# Side-chain substitutions in a nanobody modelled against a DUF3244 domain

The binder covers a stretch of β-strands and an adjoining loop on a DUF3244 domain-containing protein from Aequorivita. This surface mixes exposed leucine and methionine side chains with polar and charged groups. The binder is a 115-residue nanobody (VHH). All structures and effects on binding described here are computed, not measured.

Target sequence: MKKLLTLIAFLLVSFVYGQENNNTDYSSTISMEPSEVSSSALLNFEFSDASTIKYIISRNDIDVSTKEISKNEGLQMVKADFSFLENGTYEIRFLIDEVEVKKIAFRKI

Starting nanobody: QVQLVESGGGLVQAGGSLRLSCAASGFTSDDKQMAWYRQAPGKEREWVAAINIFFNTTKYADSVKGRFTISRDNAKNTVYLQMNSLKPEDTAVYYCYVYDDGNYWGQGTQVTVSA

Backbone model:
Amino acid sequence: MKKLLTLIAFLLVSFVYGQENNNTDYSSTISMEPSEVSSSALLNFEFSDASTIKYIISRNDIDVSTKEISKNEGLQMVKADFSFLENGTYEIRFLIDEVEVKKIAFRKI
Amino acid sequence: QVQLVESGGGLVQAGGSLRLSCAASGFTSDDKQMAWYRQAPGKEREWVAAINIFFNTTKYADSVKGRFTISRDNAKNTVYLQMNSLKPEDTAVYYCYVYDDGNYWGQGTQVTVSA
């Protein structure tokens, strides 16, 4: 009797936490605008968890910049300054806990 | 030194409106995000609305879209949260938050919405 009630309480708690945890998709929650950048871009992190986010800008597989963001819980928007980049095509990769979770191509103009 | 001063909380009946203010000082960056979070008793703090100052881009939690509006006063470095069509579930302590090469929190202001 007591073990069954404890098991039921555990399942109810897990259900509540599972609802918040299951819907985070980093690929769909990380974005950059615009895709053709003259000076700065807005990075959007539309997920609930606090995280340390690293982004790496590269051209022709050569890393040219790395930055870290200490993201709080909830949505965060960050200005990224690209004014130092030569014109051309780049990619920006986003890492959470050293795992690449998103890659975006962009043009510096 | 970053300082955040919230005001505008209070008691209001359901369906009513309140306007929260957050005056920010000590910032030297133009890339800051200002936001409102809220925490109801027994719940985790949740994000409500945000504005990026440089891009003037606003975003809202689904639970408040169409009812709440975040805005700013360029002259005063102040951000507002206009809360319309308030519901009892909006009852919480509301916190001003700034991201500007670090995370900064206000002390909070109580909003209570009675049935």
């Amino acid at each position: 009797m007591k073990k069954l009630l404890t098991l039921i309480a555990f399942l109810l708690v897990s259900f509540v936490y599972g609802q918040e945890n299951n819907n985070t998709d980093y690929s769909s929650t990380i974005s950059m605008e615009p895709s053709e950048v003259s000076s700065s871009a807005l990075l959007n992190f539309e997920f609930s968890d606090a995280s340390t986010i690293k982004y790496i800008i590269s051209r022709n597989d050569i890393d040219v910049s790395t930055k870290e963001i200490s993201k709080n819980e909830g949505l965060q928007m960050v200005k990224a300054d690209f004014s130092f980049l030569e014109n051309g095509t780049y990619e920006i990769r986003f890492l959470i806990d050293e795992v690449e979770v998103k890659k975006i191509a962009f043009r510096k103009i | 030194q970053v300082q955040l001063v919230e005001s505008g909380g209070g008691l209001v009946q359901a369906g009513g409106s309140l306007r929260l203010s957050c005056a920010a000082s000590g910032f030297t960056s133009d890339d800051k995000q200002m936001a409102w979070y809220r925490q109801a008793p027994g719940k985790e703090r949740e994000w409500v609305a945000a504005i990026n100052i440089f891009f003037n881009t606003t975003k809202y939690a689904d639970s408040v879209k169409g009812r709440f509006t975040i805005s700013r006063d360029n002259a005063k470095n102040t951000v507002y949260l206009q809360m319309n069509s308030l519901k009892p579930e909006d009852t919480a302590v509301y916190y001003c938050y700034v991201y500007d090469d670090g995370n900064y929190w206000g002390q909070g202001t109580q909003v209570t919405v009675s049935a």

Numbering is sequential along each chain and follows no antibody scheme. At the start, the nanobody's CDR2 lies over the target's Ser40 to Leu42, Met77 and Lys79, and CDR1 meets Leu75 to Met77 and Lys79. CDR3 and the framework face the target's loop from Asn72 to Leu75 and its flanks. Each variant is built on, and compared with, the best design so far, called the working design. All substitutions are in the nanobody.

## Asp30 to Asn and Phe54 to Arg

Asp30 in CDR1 forms a salt bridge with the target's Lys79, and Phe54 in CDR2 rests against the same lysine. With both replaced, the variant ranks far lower and is set aside. No reliable complex is predicted. Removing a negative charge and adding a positive one beside a lysine is plausibly unfavorable, although the two effects cannot be separated.

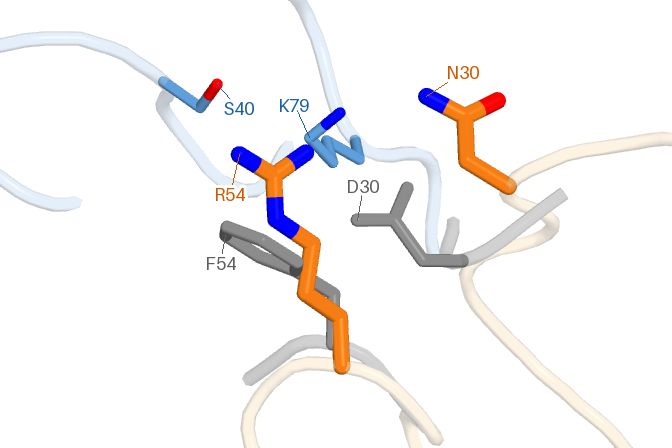
Asp30 to Asn and Phe54 to Arg, overlaid on the earlier pose near Ser40 and Lys79, with old side chains gray, new ones orange and target residues blue. Only one of the repeated predictions is pictured each time, with dashes for its possible hydrogen bonds; a bond that most other predictions lack is treated as absent in the text.

## Asn103 to His

Asn103 in CDR3 only grazes the target's Ser70 and Asn72. Histidine comes out ahead in the prediction, and this variant becomes the working design. His103 lies against both residues and hydrogen-bonds to the side chain and backbone of Ser70, while framework Tyr37 gains a hydrogen bond to Asn72. The compact polar ring seems well matched to this polar edge of the site.

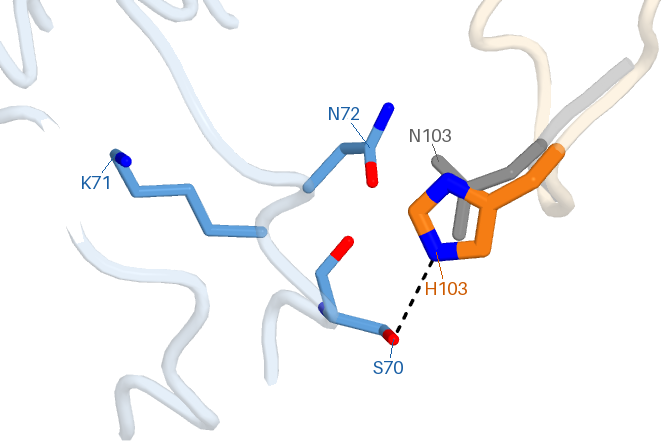
Asn103 to His, with the target's Ser70, Lys71 and Asn72.

## Asn52 to Phe

Asn52 in CDR2 sits against the target's Leu42 and Met77. Phenylalanine leaves predicted affinity about the same, so asparagine stays. The ring reaches on to Val78 and Lys79, and the binder's Tyr99 picks up Ser70. However, Asp31 loses contact with Lys79 and Gln33 loses its hydrogen bond to the Leu75 backbone, which may cancel the gains.

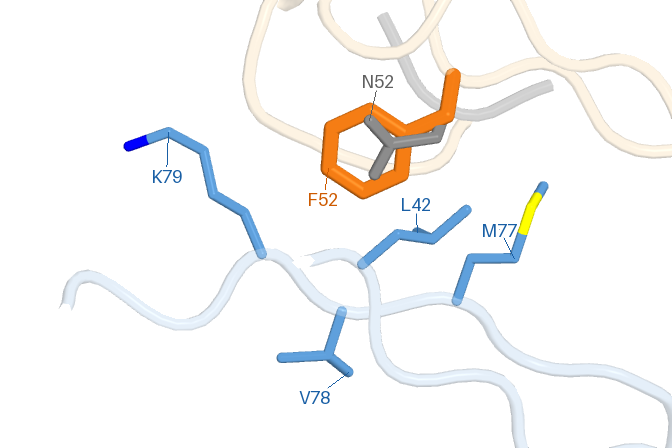
Asn52 to Phe, with the target's Leu42, Met77, Val78 and Lys79.

## Gly102 to Asp

Gly102 in CDR3 has no persistent contact with the target. The aspartate variant ranks level with the working design and is not kept. The new side chain also finds no lasting partner, which probably explains the indifference.

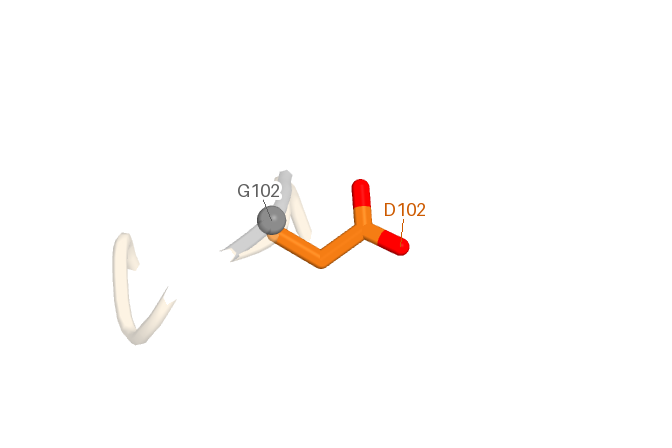
Gly102 to Asp, with no target residue near enough to draw.

## His103 to Tyr

His103 hydrogen-bonds to the target's Ser70 and touches Asn72. With tyrosine, predicted affinity falls sharply, and histidine is retained. Tyr103 bonds to the backbone of Ser70, Lys71 and Asn72, but no longer to the Ser70 side chain. Despite some gains elsewhere, the binder loses the contacts of Gln33 with Met77 and Trp47 with Gly74, as well as the Tyr37 bond to Asn72. The longer ring may secure its own contacts by displacing the rest of the interface.

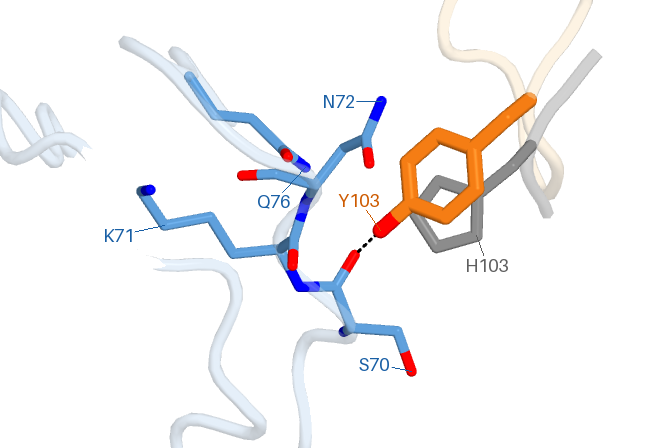
His103 to Tyr, with the target's Ser70, Lys71, Asn72 and Gln76.

## Phe55 to Leu

Phe55 in CDR2 covers the target's Ser40, Ala41, Leu42 and Lys79. Leucine ranks much worse and is discarded. The model cannot place this variant with confidence. Hydrophobicity alone appears insufficient here, perhaps because a broad, flat ring is needed to span the strand surface.

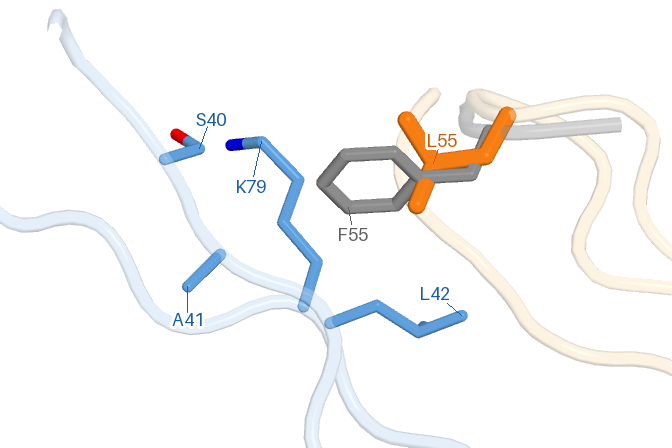
Phe55 to Leu, overlaid on the earlier pose beside the target's Ser40, Ala41, Leu42 and Lys79.

## Lys32 to Ile

Lys32 in CDR1 makes no sustained contact with the target. Predicted affinity rises with isoleucine, which joins His103 in the working design. Ile32 stays out of the interface too, but its neighbors engage. Asp30 regains a salt bridge with Lys79 that had lapsed, and Asp31 touches Val78 and hydrogen-bonds to the Lys79 backbone. His103 lies less closely against Ser70. The benefit is probably indirect, through the shape of CDR1 or the removal of a positive charge from a loop that faces a lysine.

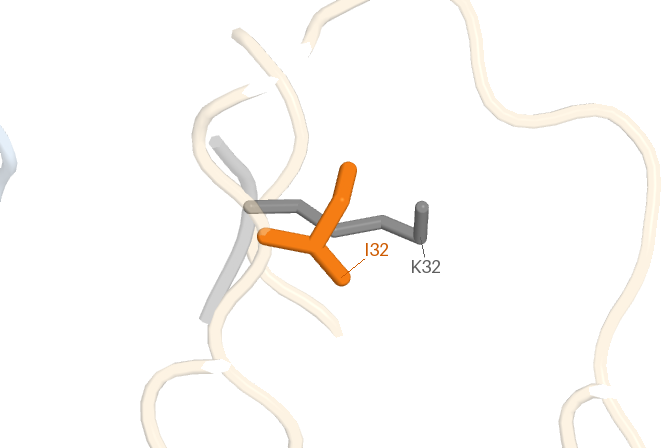
Lys32 to Ile, with no target residue within drawing distance.

## Ala50 to Pro and Phe54 to Leu

In CDR2, Ala50 brushes the target's Leu75 and Met77, and Phe54 leans on Lys79. The pair comes out far behind in the prediction and is dropped. No dependable binding geometry emerges. Proline could distort the backbone leading into the loop, or leucine could cover the lysine less well, and this variant cannot distinguish the two.

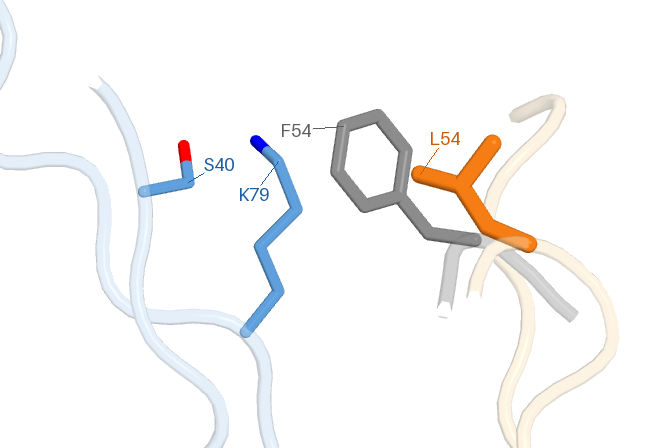
Phe54 to Leu, overlaid on the earlier pose near the target's Ser40 and Lys79.

## Asn52 to Lys

Asn52 still rests on the target's Leu42 and Met77. Predicted affinity is far lower with lysine, and the working design stands. The complex is too uncertain for contacts to be assigned. A positive charge is likely to be costly on a hydrophobic patch that borders Lys79.

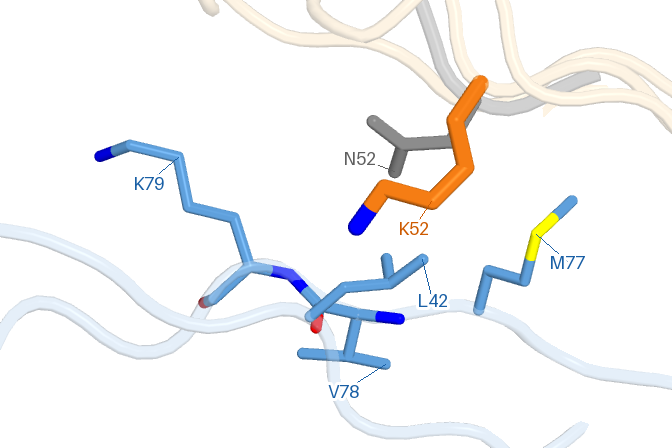
Asn52 to Lys, overlaid on the earlier pose with the target's Leu42, Met77, Val78 and Lys79.

## Asn52 to Gly

This substitution removes the side chain that touches the target's Leu42 and Met77. The variant ranks far lower and is not adopted. Its placement on the target is uncertain. Glycine presumably leaves the patch uncovered and may also loosen CDR2.

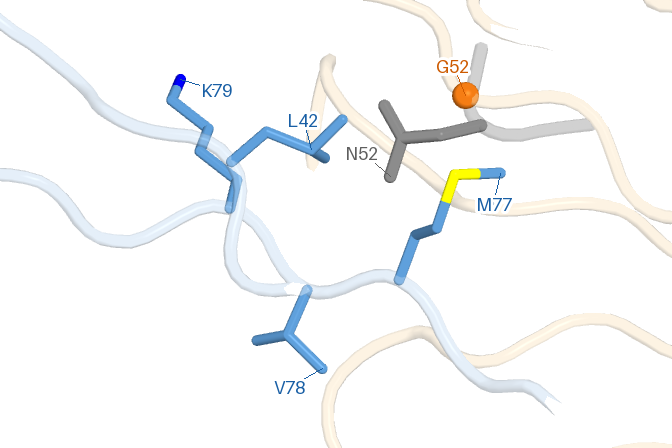
Asn52 to Gly, with the target's Leu42, Met77, Val78 and Lys79.

## Asp30 to Glu and Asp31 to Asn

Asp30 pairs with the charge of the target's Lys79, while Asp31 touches Val78 and Lys79 and bonds to the lysine's backbone. The variant ranks worse, so both aspartates remain. Glu30 and Asn31 reproduce these interactions, and only the contact of Gln33 with Met77 is lost. Reduced negative charge near Lys79 may matter, but the contacts do not clearly explain the result.

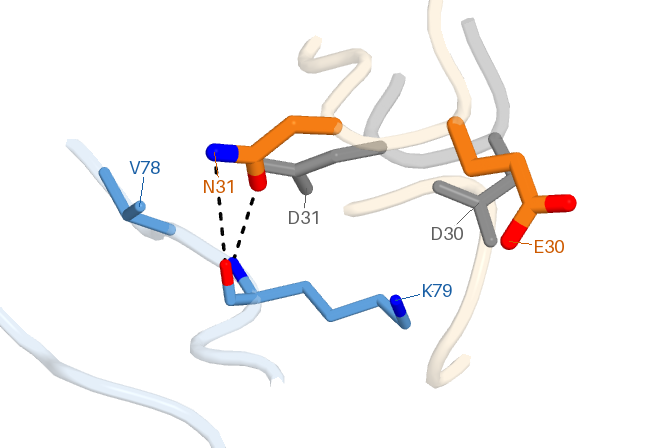
Asp30 to Glu and Asp31 to Asn, with the target's Val78 and Lys79.

## Asn52 to Phe and Asp101 to Gly

Asn52 contacts the target's Leu42 and Met77, whereas Asp101 in CDR3 has no stable partner on the target. Together the substitutions rank higher, and both enter the working design. Phe52 again extends to Val78 and Lys79, and Gly101 stays clear of the target. Asp31 takes over the Lys79 salt bridge from Asp30, giving up its backbone hydrogen bond and its contact with Val78. Phe52 was neutral before Ile32 was present, and Gly101 is untested alone, so the gain cannot be assigned to either.

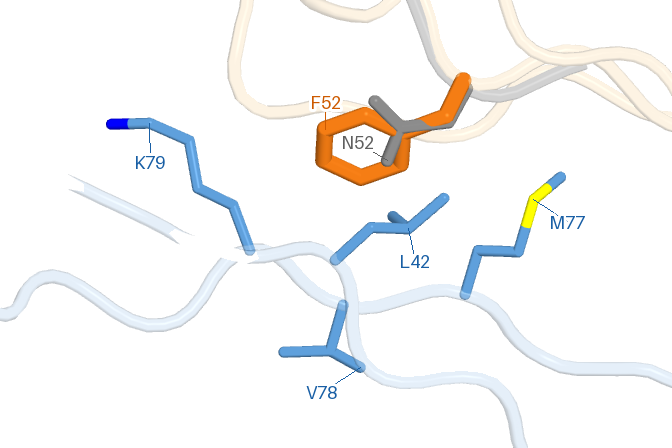
Asn52 to Phe in the variant that also carries Gly101, with the target's Leu42, Met77, Val78 and Lys79.

## Phe55 to Ile and Tyr97 to Ala

Phe55 spans the target's Ser40 to Leu42 and Lys79. Tyr97 in CDR3 lies against Asn72 and hydrogen-bonds to Gln76. Predicted affinity falls steeply when both are replaced, and neither change is kept. The prediction yields no credible complex. Losing aromatic rings on both sides of the interface is a likely cause, in line with the Leu55 result, but their shares are unknown.

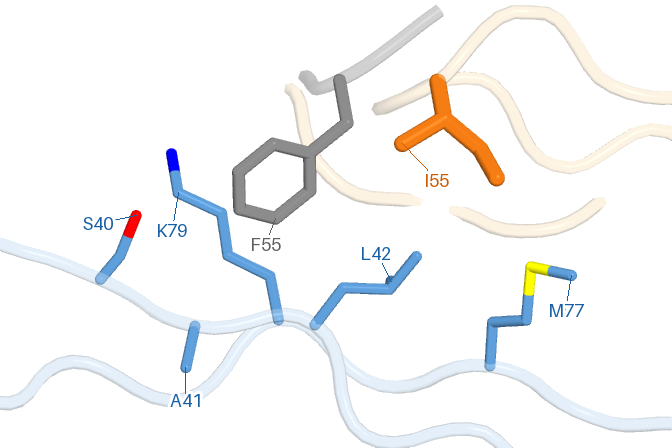
Phe55 to Ile, with the target's Ser40, Ala41, Leu42, Met77 and Lys79.

## Gln33 to Ser

Gln33 in CDR1 hydrogen-bonds to the target's backbone at Leu75 and Met77 and lies against Met77. Serine comes out far behind in the prediction, and glutamine is retained. Ser33 makes only a glancing contact with Met77. Although polar, it appears too short to reach the backbone groups that the glutamine amide engages.

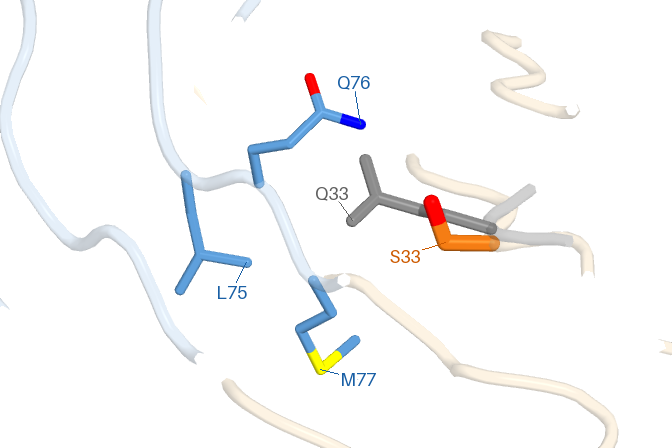
Gln33 to Ser, with the target's Leu75, Gln76 and Met77.

## Phe52 to Met

Phe52 covers the target's Leu42, Met77, Val78 and Lys79. Methionine ranks about equally, and phenylalanine stays in place. Met52 reaches the same residues. His103 settles closer to Ser70, while the hydrogen bonds from Gln33 to Leu75 and from Tyr97 to Gln76 disappear. A long, flexible nonpolar chain can apparently stand in for the ring.

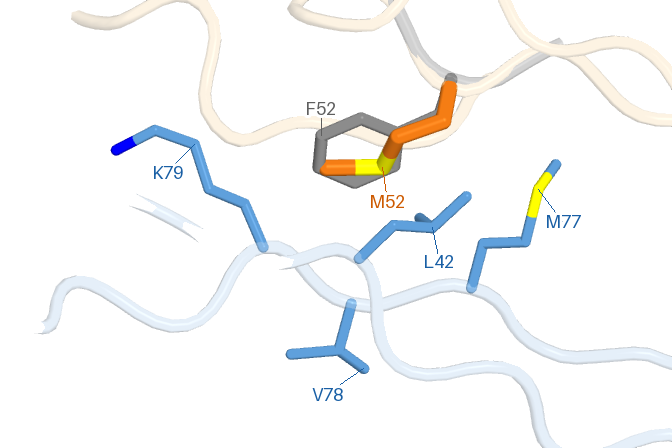
Phe52 to Met, with the target's Leu42, Met77, Val78 and Lys79.

## Tyr97 to Leu

Tyr97 touches the target's Asn72 and bonds to Gln76. With leucine, predicted affinity is much lower, and the variant is set aside. No well-defined complex forms in the model. Leucine lacks both the ring and the hydroxyl, and either loss could be responsible.

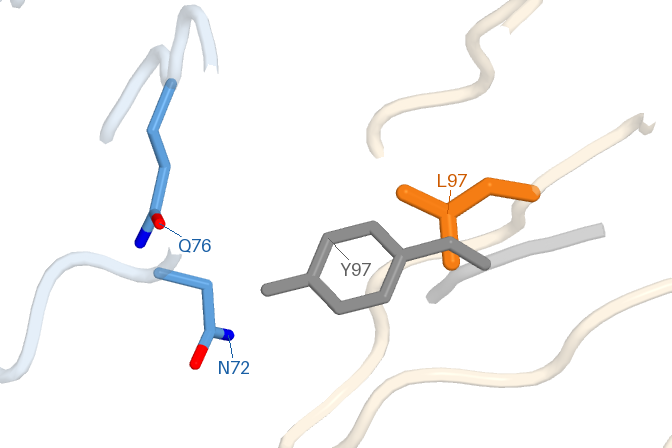
Tyr97 to Leu, with the target's Asn72 and Gln76.

## Tyr97 to Phe and Tyr99 to Trp

Both CDR3 tyrosines meet the target's Gln76, and Tyr97 also touches Asn72. Predicted affinity is essentially unchanged, so the tyrosines are kept. Phe97 holds the Asn72 contact without the hydrogen bond. Trp99 spreads across Ile69, Gln76 and Val78 and bonds to the Ser70 backbone, and Gln33 gains contact with Gln76. Set beside Leu97, this suggests that the ring matters more than the hydroxyl, although tryptophan may be masking a loss.

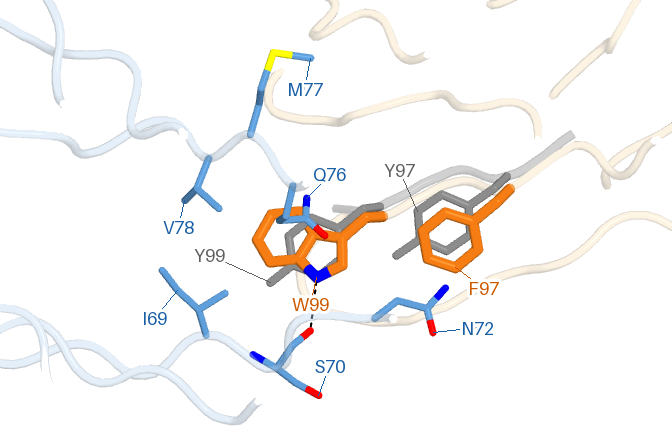
Tyr97 to Phe and Tyr99 to Trp, with the target's Ile69, Ser70, Asn72, Gln76, Met77 and Val78.

## Phe52 to Val

Phe52 extends from the target's Leu42 and Met77 to Val78 and Lys79. Valine ranks far worse and is not carried forward. It reaches only Leu42 and Met77, while Thr57 loses contact with Met77 and Gln33 loses its bond to Leu75. Asparagine had the same limited reach and was tolerated, so valine's branching next to the backbone may also disturb the fit.

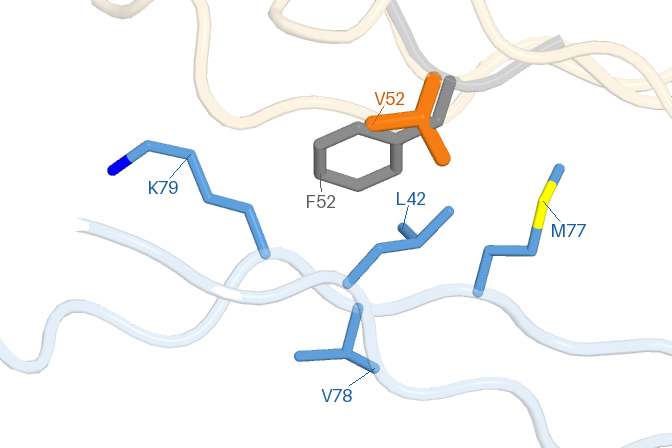
Phe52 to Val, with the target's Leu42, Met77, Val78 and Lys79.

## The resulting design and what the target favors

The best design overall carries Lys32 to Ile, Asn52 to Phe, Asp101 to Gly and Asn103 to His. It ranks far higher than the starting nanobody, and its interface is predicted with confidence.

Final nanobody: QVQLVESGGGLVQAGGSLRLSCAASGFTSDDIQMAWYRQAPGKEREWVAAIFIFFNTTKYADSVKGRFTISRDNAKNTVYLQMNSLKPEDTAVYYCYVYDGGHYWGQGTQVTVSA

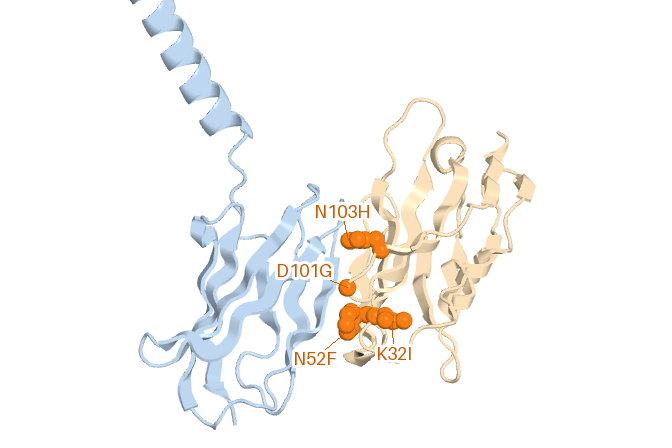
The final complex, with the target pale blue, the binder pale orange and the side chains that differ from the start as orange spheres.

Over the target's Leu42, Met77 and Lys79, the predictions favor broad nonpolar cover from CDR2, with phenylalanine at binder position 55 and phenylalanine or methionine at 52. Asparagine is tolerated at 52. Phe54 is worth preserving, although it was only replaced alongside other substitutions. Facing Lys79, they favor an acidic CDR1, with aspartates at 30 and 31 and isoleucine over lysine at 32.

Along Ser70 to Met77, the predictions favor polar groups of the right length: glutamine at 33 for the target's backbone and histidine at 103 for Ser70. They also favor an aromatic ring at 97 against Asn72, while position 99 appears to have room for tryptophan. The binder's Tyr37, Arg45 and Trp47 hold the Asn72 to Leu75 loop, with Arg45 paired to Glu73, and its Lys59 pairs with Glu46. These positions were not varied.

The predictions argue against added positive charge near the target's Lys79, glycine or valine at binder position 52, leucine in place of the rings at 55 and 97, serine at 33 and tyrosine at 103.